A phenylalanine in a loop, flanked by aspartates, is the landmark of this site, which also takes in strands bearing leucine, valine and acidic side chains. The target is an Ssb-like OB-fold single-stranded DNA binding protein from a Thorarchaeota archaeon.

Target sequence: MISETRKVDIAELEPKMGDINVSFKVLEKGEINEVTSRSDGSTHRVTDAVVGDSTGTVVIPLWDDSIENLEIGTTYELTNAHTGLFRGNLRLKFGRESELKNVDEEIEEVDFDNDMSQASHDRRRSNRW

Starting nanobody: QVQLQESGGGLEQAGDSLRLSCAASGLTSSSNSAGWFRQAPGKEREFVAYISSSGKITYYTNSVKGRFTISRDNAKNTVYLQMNSLKPEDTAVYYCARARGFLSITSAESYDYWGQGTQVTVSS

Here is the predicted structure of the unmutated complex.
């Protein structure tokens, strides 16, 4: 089962997934924050964006030029993506080999009622949800 | 100091229309998404409508689809809710909200700024 990156609907996302392809429409972008890399001292910009498909929505951090390059209302495919948790909440994430492509086939309907990032996966706190 | 002020509420009869406005002042970013929520007596605040910062993306709770329209005029920093074909079930205090960042558009926790609300009452 080597070679094939799996195409995954947003509702199928779970923590610790890797090497997945996800198509999504960009729904909104948040505030831009600036962070400094510990490894080389460079500064980077990041924002949390909400993206969706017909099965649900999820948060994805956008970095640097991706912040401007992804347009609200446009559909993209992200290849070789990963998932992770931030403070117990699911995030879709760029992987090191990820590519982002414009696609001609627009996502027409988004399921706003299925927010995959709202579910808490925090195993250390019993009353955090 | 961000302030949101709803206006346009009132008493209407079923089938009538009403337009709510939400003017914002003190916003330091022009790129805020907005939402309308409502709360009937004895009930929890519920999501009504959403509009993205650009105005390109809108979303509505099922009970208002086809009857309510959210819009915005970014030059006036104002968001609107056009409420057509009003029903007694629409009776509530309506709140506008704005987010600088957000996680879920239908969750009140995603919104950083709130108005004080405007009462809409629909009689049959």
């Amino acid at each position: 089962m080597i070679s094939e990156t799996r195409k995954v609907d947003i509702a199928e996302l779970e923590p610790k997934m890797g090497d997945i392809n996800v198509s999504f429409k960009v729904l909104e972008k948040g505030e831009i924050n600036e962070v400094t890399s510990r490894s080389d001292g460079s500064t980077h910009r990041v924002t949390d964006a909400v993206v969706g498909d017909s099965t649900g929505t999820v948060v994805i951090p956008l970095w640097d030029d991706s912040i401007e390059n992804l347009e609200i209302g446009t559909t993209y495919e992200l290849t070789n993506a990963h998932t992770g948790l931030f403070r117990g909440n699911l995030r879709l994430k760029f992987g090191r080999e990820s590519e982002l492509k414009n696609v001609d086939e627009e996502i027409e309907e988004v399921d706003f009622d299925n927010d995959m990032s709202q579910a808490s996966h925090d195993r250390r706190r019993s009353n955090r949800w | 100091q961000v302030q949101l002020q709803e206006s346009g509420g009132g008493l209407e009869q079923a089938g009538d229309s009403l337009r709510l406005s939400c003017a914002a002042s003190g916003l330091t970013s022009s790129s805020n998404s907005a939402g309308w929520f409502r709360q009937a007596p004895g009930k929890e605040r519920e999501f009504v409508a959403y509009i993205s910062s650009s105005g390109k993306i809108t979303y509505y709770t099922n009970s208002v689809k086809g009857r309510f329209t959210i819009s915005r005029d970014n030059a006036k920093n104002t968001v609107y809710l056009q409420m057509n074909s009003l029903k007694p079930e629409d009776t509530a205090v309506y709140y506008c909200a704005r987010a600088r960042g957000f996680l879920s558009i239908t969750s009140a926790e995603s919104y950083d700024y709130w108005g004080q609300g405007t009462q809409v009452t629909v009689s049959s």

All structures and binding outcomes here are computed, not measured. Numbering runs sequentially along each chain, without an antibody scheme.

At the start, the binder's CDR2 meets target L27, E28, F112 and D113, while CDR3 stretches from target E31 across V50 to F112 and Q118. Each candidate is built on and compared with the reference, the best design so far.

The first candidate carries Y59E in CDR2. Per the model, it probably leaves affinity about the same. The tyrosine rests on target F112 and hydrogen-bonds to D113; glutamate keeps only the F112 contact. The pose shifts, and binder F102 leaves target E28. The contacts do not explain why these losses cost so little. The reference stands.

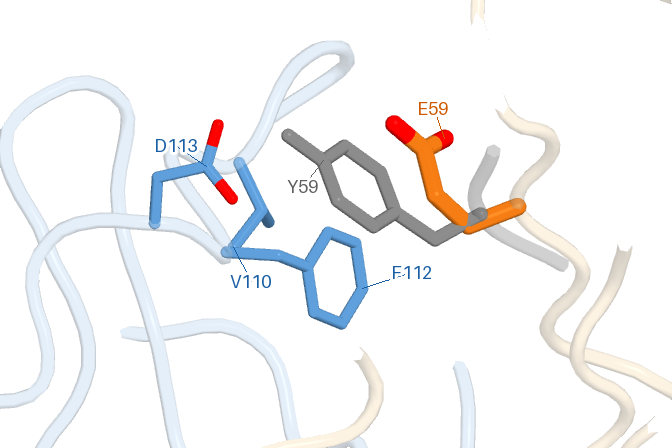
Y59E, with the old side chain in gray, the new one in orange, and target V110, F112 and D113 in blue. Each close-up shows one of several predicted models, with close polar atoms joined by dashes; a bond that most other predictions lack is treated as absent in the text.

For the R100H variant in CDR3, the predicted strength of binding persists. Arginine makes a salt bridge and a backbone hydrogen bond with target E31, whereas histidine only grazes G30 and E31. Binder S54 gains contact with target I72, so the salt bridge may be dispensable or its loss offset. R100 stays.

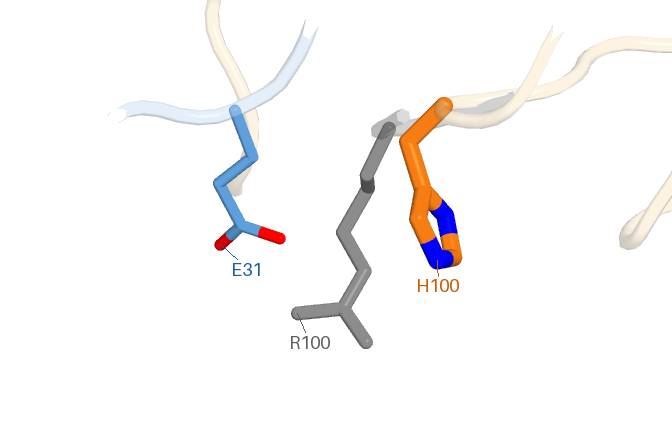
R100H beside target E31.

Introducing Y50R in CDR2 and G101S in CDR3 sharply decreases predicted affinity. In the reference, Y50 brushes target L27 and E28, and G101 brushes target G30 and E31. The candidate cannot be placed reliably on the target. A charge near the leucine or a less flexible CDR3 could be responsible, but the two effects cannot be separated. Both mutations are dropped.

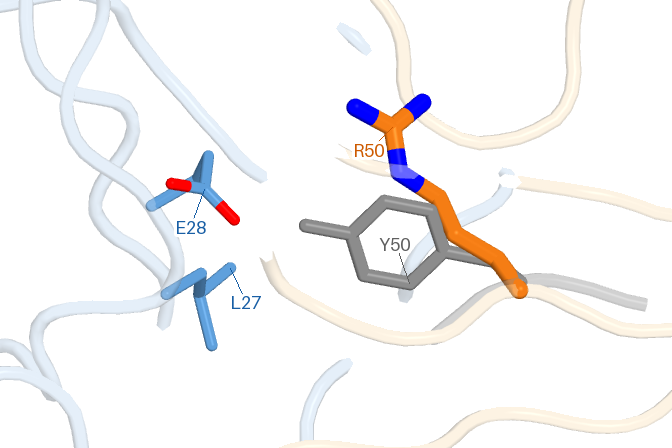
Y50R with target L27 and E28.

I57L in CDR2 with T106G in CDR3: predicted binding far down versus the reference. I57 lies against target L27 and F112, while T106 skims target F112 and D113. The candidate has no dependable pose, so there are no new contacts to read. Leucine branches differently and glycine may loosen the loop, and either could matter. Neither is kept.

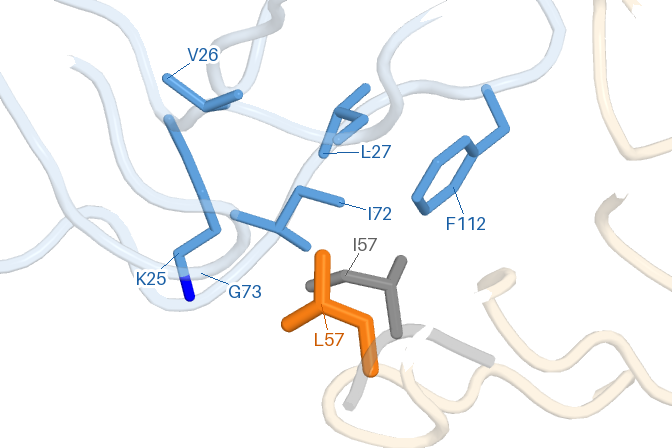
I57L among target residues including L27, I72 and F112.

Per the computation, S53E in CDR2 with F102Y in CDR3 appears to compromise binding severely. S53 hydrogen-bonds to target E28 through both backbone and side chain, and F102 covers target E28 and V50. No convincing complex emerges for the pair. Placing glutamate against glutamate is a plausible cause, though the added tyrosine hydroxyl may also fit poorly. The starting design remains the reference.

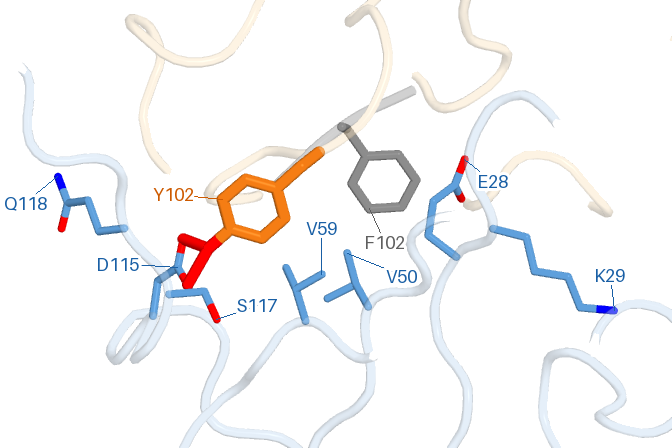
F102Y with nearby target residues, including E28, V50 and V59.

Per the model, I105L in CDR3 probably boosts affinity. Isoleucine contacts target F112 alone, whereas leucine reaches both L27 and F112, and binder Y50 also settles against F112. The two side chains are the same size, which suggests that moving the branch point improves the fit to this hydrophobic patch. This candidate becomes the reference.

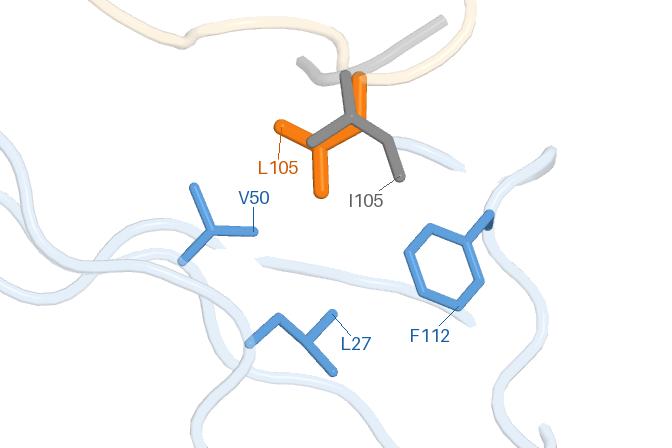
I105L with target L27, V50 and F112.

For the L103R variant in CDR3, the predicted strength of binding shrinks. In the current reference, leucine leans on target Q118; arginine makes only glancing contact with V50 and D115. Despite the nearby aspartate, no salt bridge forms, so the mutation seems to give up a contact for little return. L103 stays.

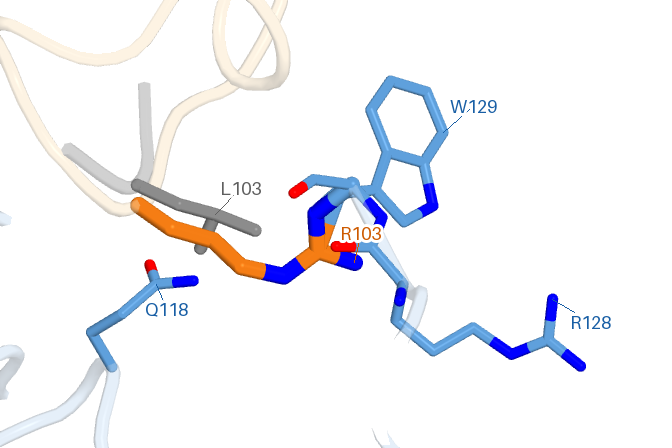
L103R with target Q118, R128 and W129.

Introducing I57V into CDR2 increases predicted affinity. Isoleucine touches target K25, L27, G73 and F112. Valine, one carbon smaller, keeps L27 and picks up I72, while binder T106 comes to rest on target F112. The shorter side chain may let the two binder loops share the hydrophobic surface more comfortably. I57V is carried forward.

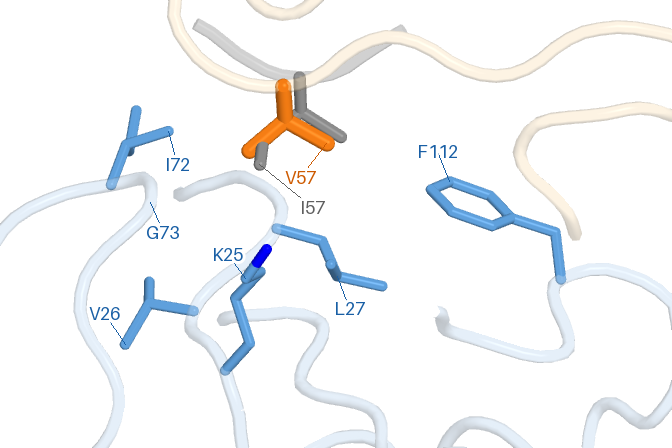
I57V among target K25, V26, L27, I72, G73 and F112.

F102L with S107L, both in CDR3: predicted binding up versus the reference. L102 retains the phenylalanine's contacts with target E28, K29, G30 and V50 and adds D48 and A49. Position 107 has no lasting contact with the target as either residue. Elsewhere, binder S104 gains a hydrogen bond to target D115, while binder L105 comes away from target L27 and F112. A closer fit of L102 against the strands is a reasonable reading, although this candidate alone cannot divide the credit. Both mutations enter the reference.

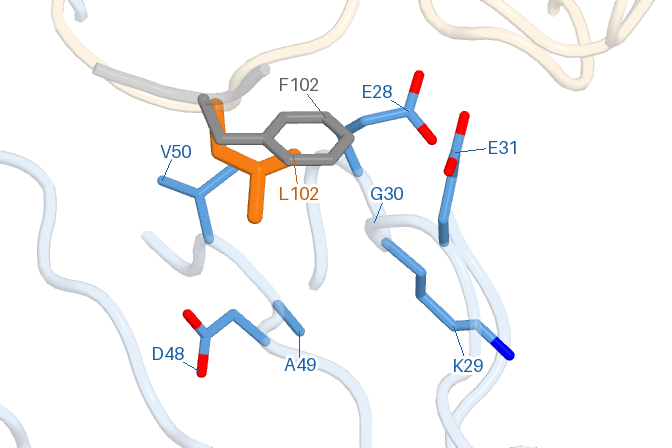
F102L with target E28 through E31 and D48 through V50.

Per the computation, R100K with S104N in CDR3 appears to be neutral. Arginine's salt bridge to target E31 disappears, and lysine finds no stable partner. Asparagine keeps the backbone hydrogen bond to target D115 but trades serine's side-chain bonds to D115 and Q118 for simple contact with Q118. Binder L105 regains target F112, which may compensate. Once again, losing the E31 salt bridge brings no evident net cost. The reference is unchanged.

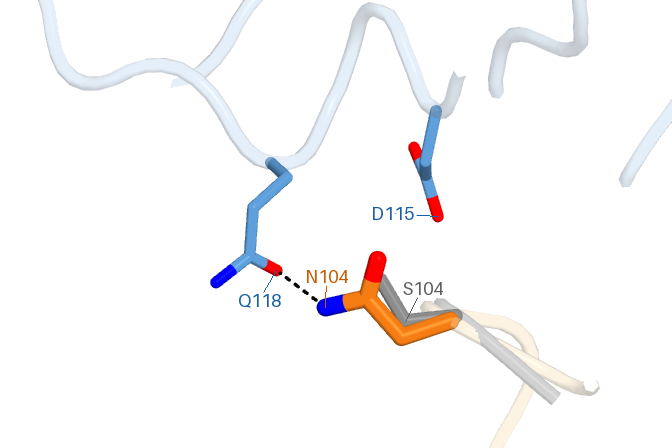
S104N beside target D115 and Q118.

Per the model, L103R, now made on the updated reference, probably does not alter affinity. This time arginine preserves the leucine's contact with target Q118 and also reaches V59. Keeping Q118 may be why a mutation that was harmful earlier is tolerated here, a reminder that a substitution's effect depends on its neighbors. L103 is retained.

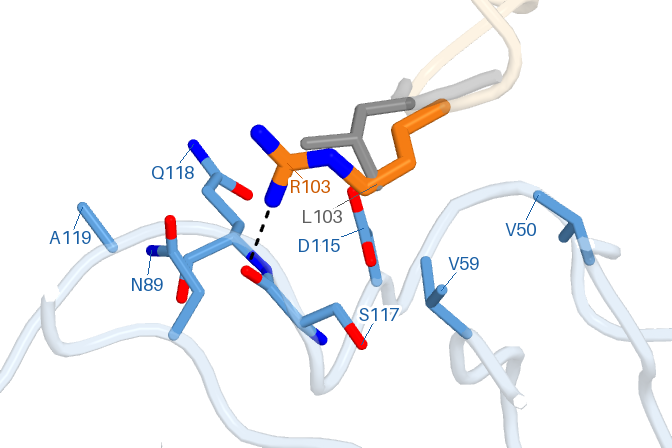
L103R with surrounding target residues, including V50, V59, D115 and Q118.

For the Y59I variant in CDR2, the predicted strength of binding shrinks greatly. Isoleucine still touches target F112 but cannot make the tyrosine's hydrogen bond to D113. The changes spread: binder Y50 leaves target F112 and bonds to E28, binder L103 loses target Q118, and binder T106 loses its own bond to D113. Since Y59E also removed the tyrosine's bond, at little cost in the starting design, the wider rearrangement may explain more than that bond alone. Y59 stays.

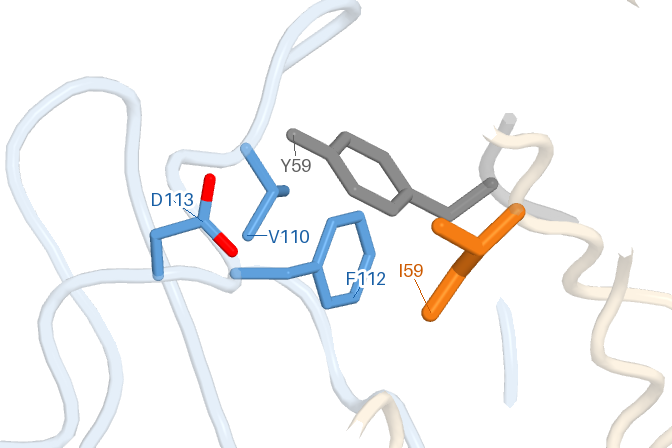
Y59I with target V110, F112 and D113.

Introducing L102F into CDR3 decreases predicted affinity. The restored phenylalanine shares most of the leucine's contacts, exchanging target K29 for V59, and binder L103 loses target Q118. The larger ring may be displacing its neighbor. Because L107 remains in place, this reversion isolates position 102 and shows that the model prefers leucine there in this background. L102 is kept.

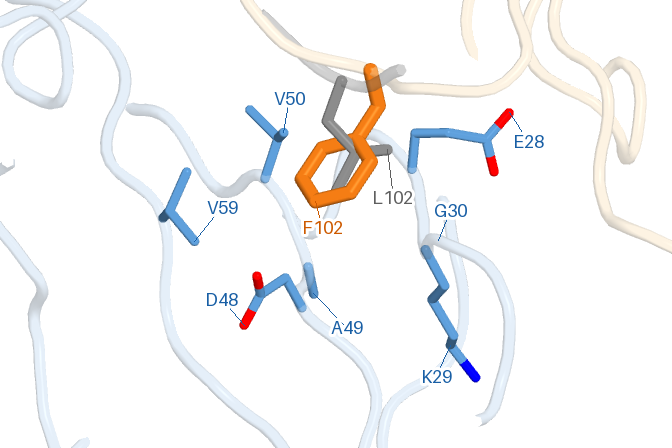
L102F among target residues including E28, K29, D48, V50 and V59.

S52Q with Y59L, both in CDR2: predicted binding far down versus the reference. S52 sits at the fringe of target L27, E28 and I72, while Y59 engages target F112 and D113. The model finds no reliable placement for the candidate. The result resembles that of Y59I, another aliphatic replacement, but crowding by the longer glutamine could also contribute. Both are discarded.

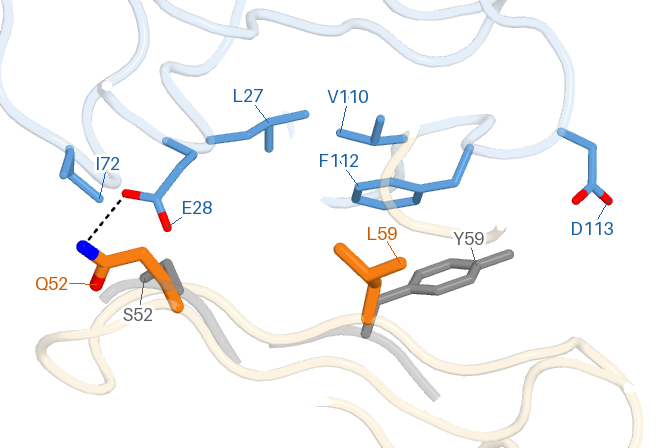
S52Q and Y59L with target L27, E28, I72, V110, F112 and D113.

Per the computation, S33Y in CDR1 with L102A in CDR3 appears to compromise binding severely. S33 only just reaches target E28, whereas L102 spans target E28 to G30 and D48 to V50. The candidate's pose is too uncertain to give contacts. Alanine would probably leave much of that surface uncovered, and tyrosine may be too bulky at position 33, but neither effect is isolated. The reference stands.

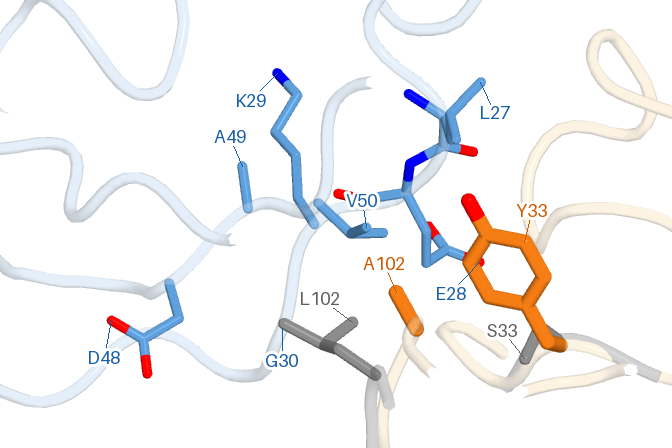
L102A and S33Y laid onto the earlier design's pose, with target L27 through G30 and D48 through V50.

Per the model, A34M in CDR1 with S54N in CDR2 probably boosts affinity. Position 34 makes no consistent target contact before or after, and N54 rests on target I72 just as serine does. The differences lie elsewhere. Binder S29 gains a hydrogen bond to target E31, binder S31 meets target G30, and binder L105 returns to target F112, while binder K56 and L102 lose target I72 and K29, respectively. Methionine might reposition CDR1 from within the nanobody, though neither mutation is tested alone. Both are carried forward.

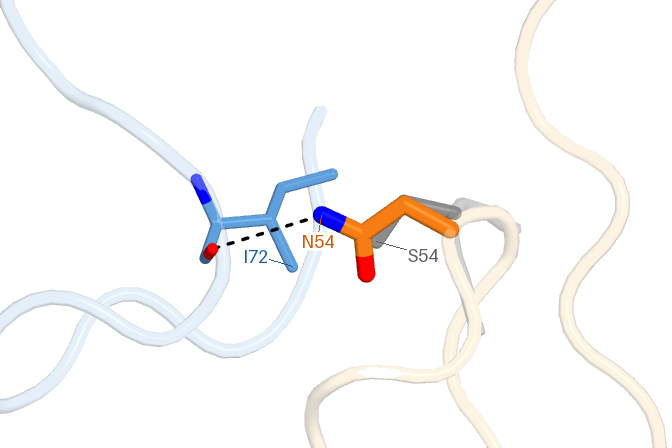
S54N beside target I72.

This last candidate is the best design overall, carrying A34M, S54N, I57V, F102L, I105L and S107L. It is predicted to bind far better than the starting nanobody, and its interface is modelled with confidence.

Final sequence: QVQLQESGGGLEQAGDSLRLSCAASGLTSSSNSMGWFRQAPGKEREFVAYISSNGKVTYYTNSVKGRFTISRDNAKNTVYLQMNSLKPEDTAVYYCARARGLLSLTLAESYDYWGQGTQVTVSS

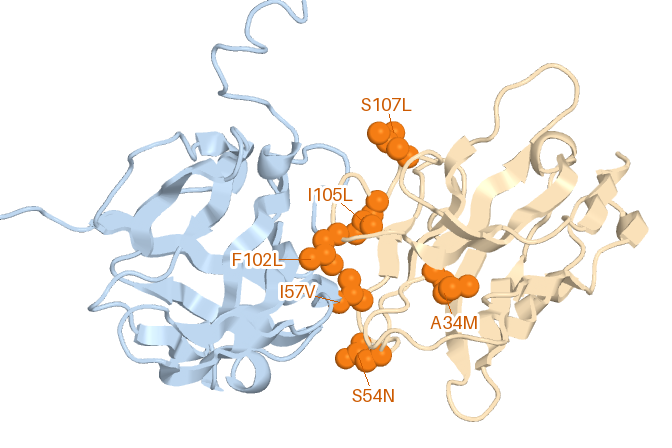
The whole final complex, with the target in pale blue, the binder in pale orange, and side chains that differ from the start as orange spheres.

For this target, the predictions favor a binder that surrounds F112 with aromatic and aliphatic groups and offers hydrogen bonds to the nearby aspartates. Binder Y50, Y59, L105 and T106 all meet that ring. Y59 and T106 also bond to target D113, and binder S104 bonds to target D115 and Q118. Small polar side chains serve the other acidic stretch, with binder S53 and S33 at target E28 and binder S29 at target E31.

At the hydrophobic positions, shape appears to matter more than bulk. The model prefers valine at binder position 57 against target L27, leucine at 105 against target F112, and leucine at 102 across target E28, G30 and D48 to V50. Leucine at 103 suffices for target Q118, and binder M34 and N54 are supported as a pair.

The predictions give no reason to add positive charge simply because the site is acidic: arginine at 103 is neutral at best, and the R100 salt bridge seems expendable. They argue against isoleucine at 59 and a return to phenylalanine at 102. With less certainty, because these mutations come only in pairs, they also discourage enlarging the serines at 33, 52 and 53, putting a charge at 50, or trimming L102 to alanine or T106 to glycine.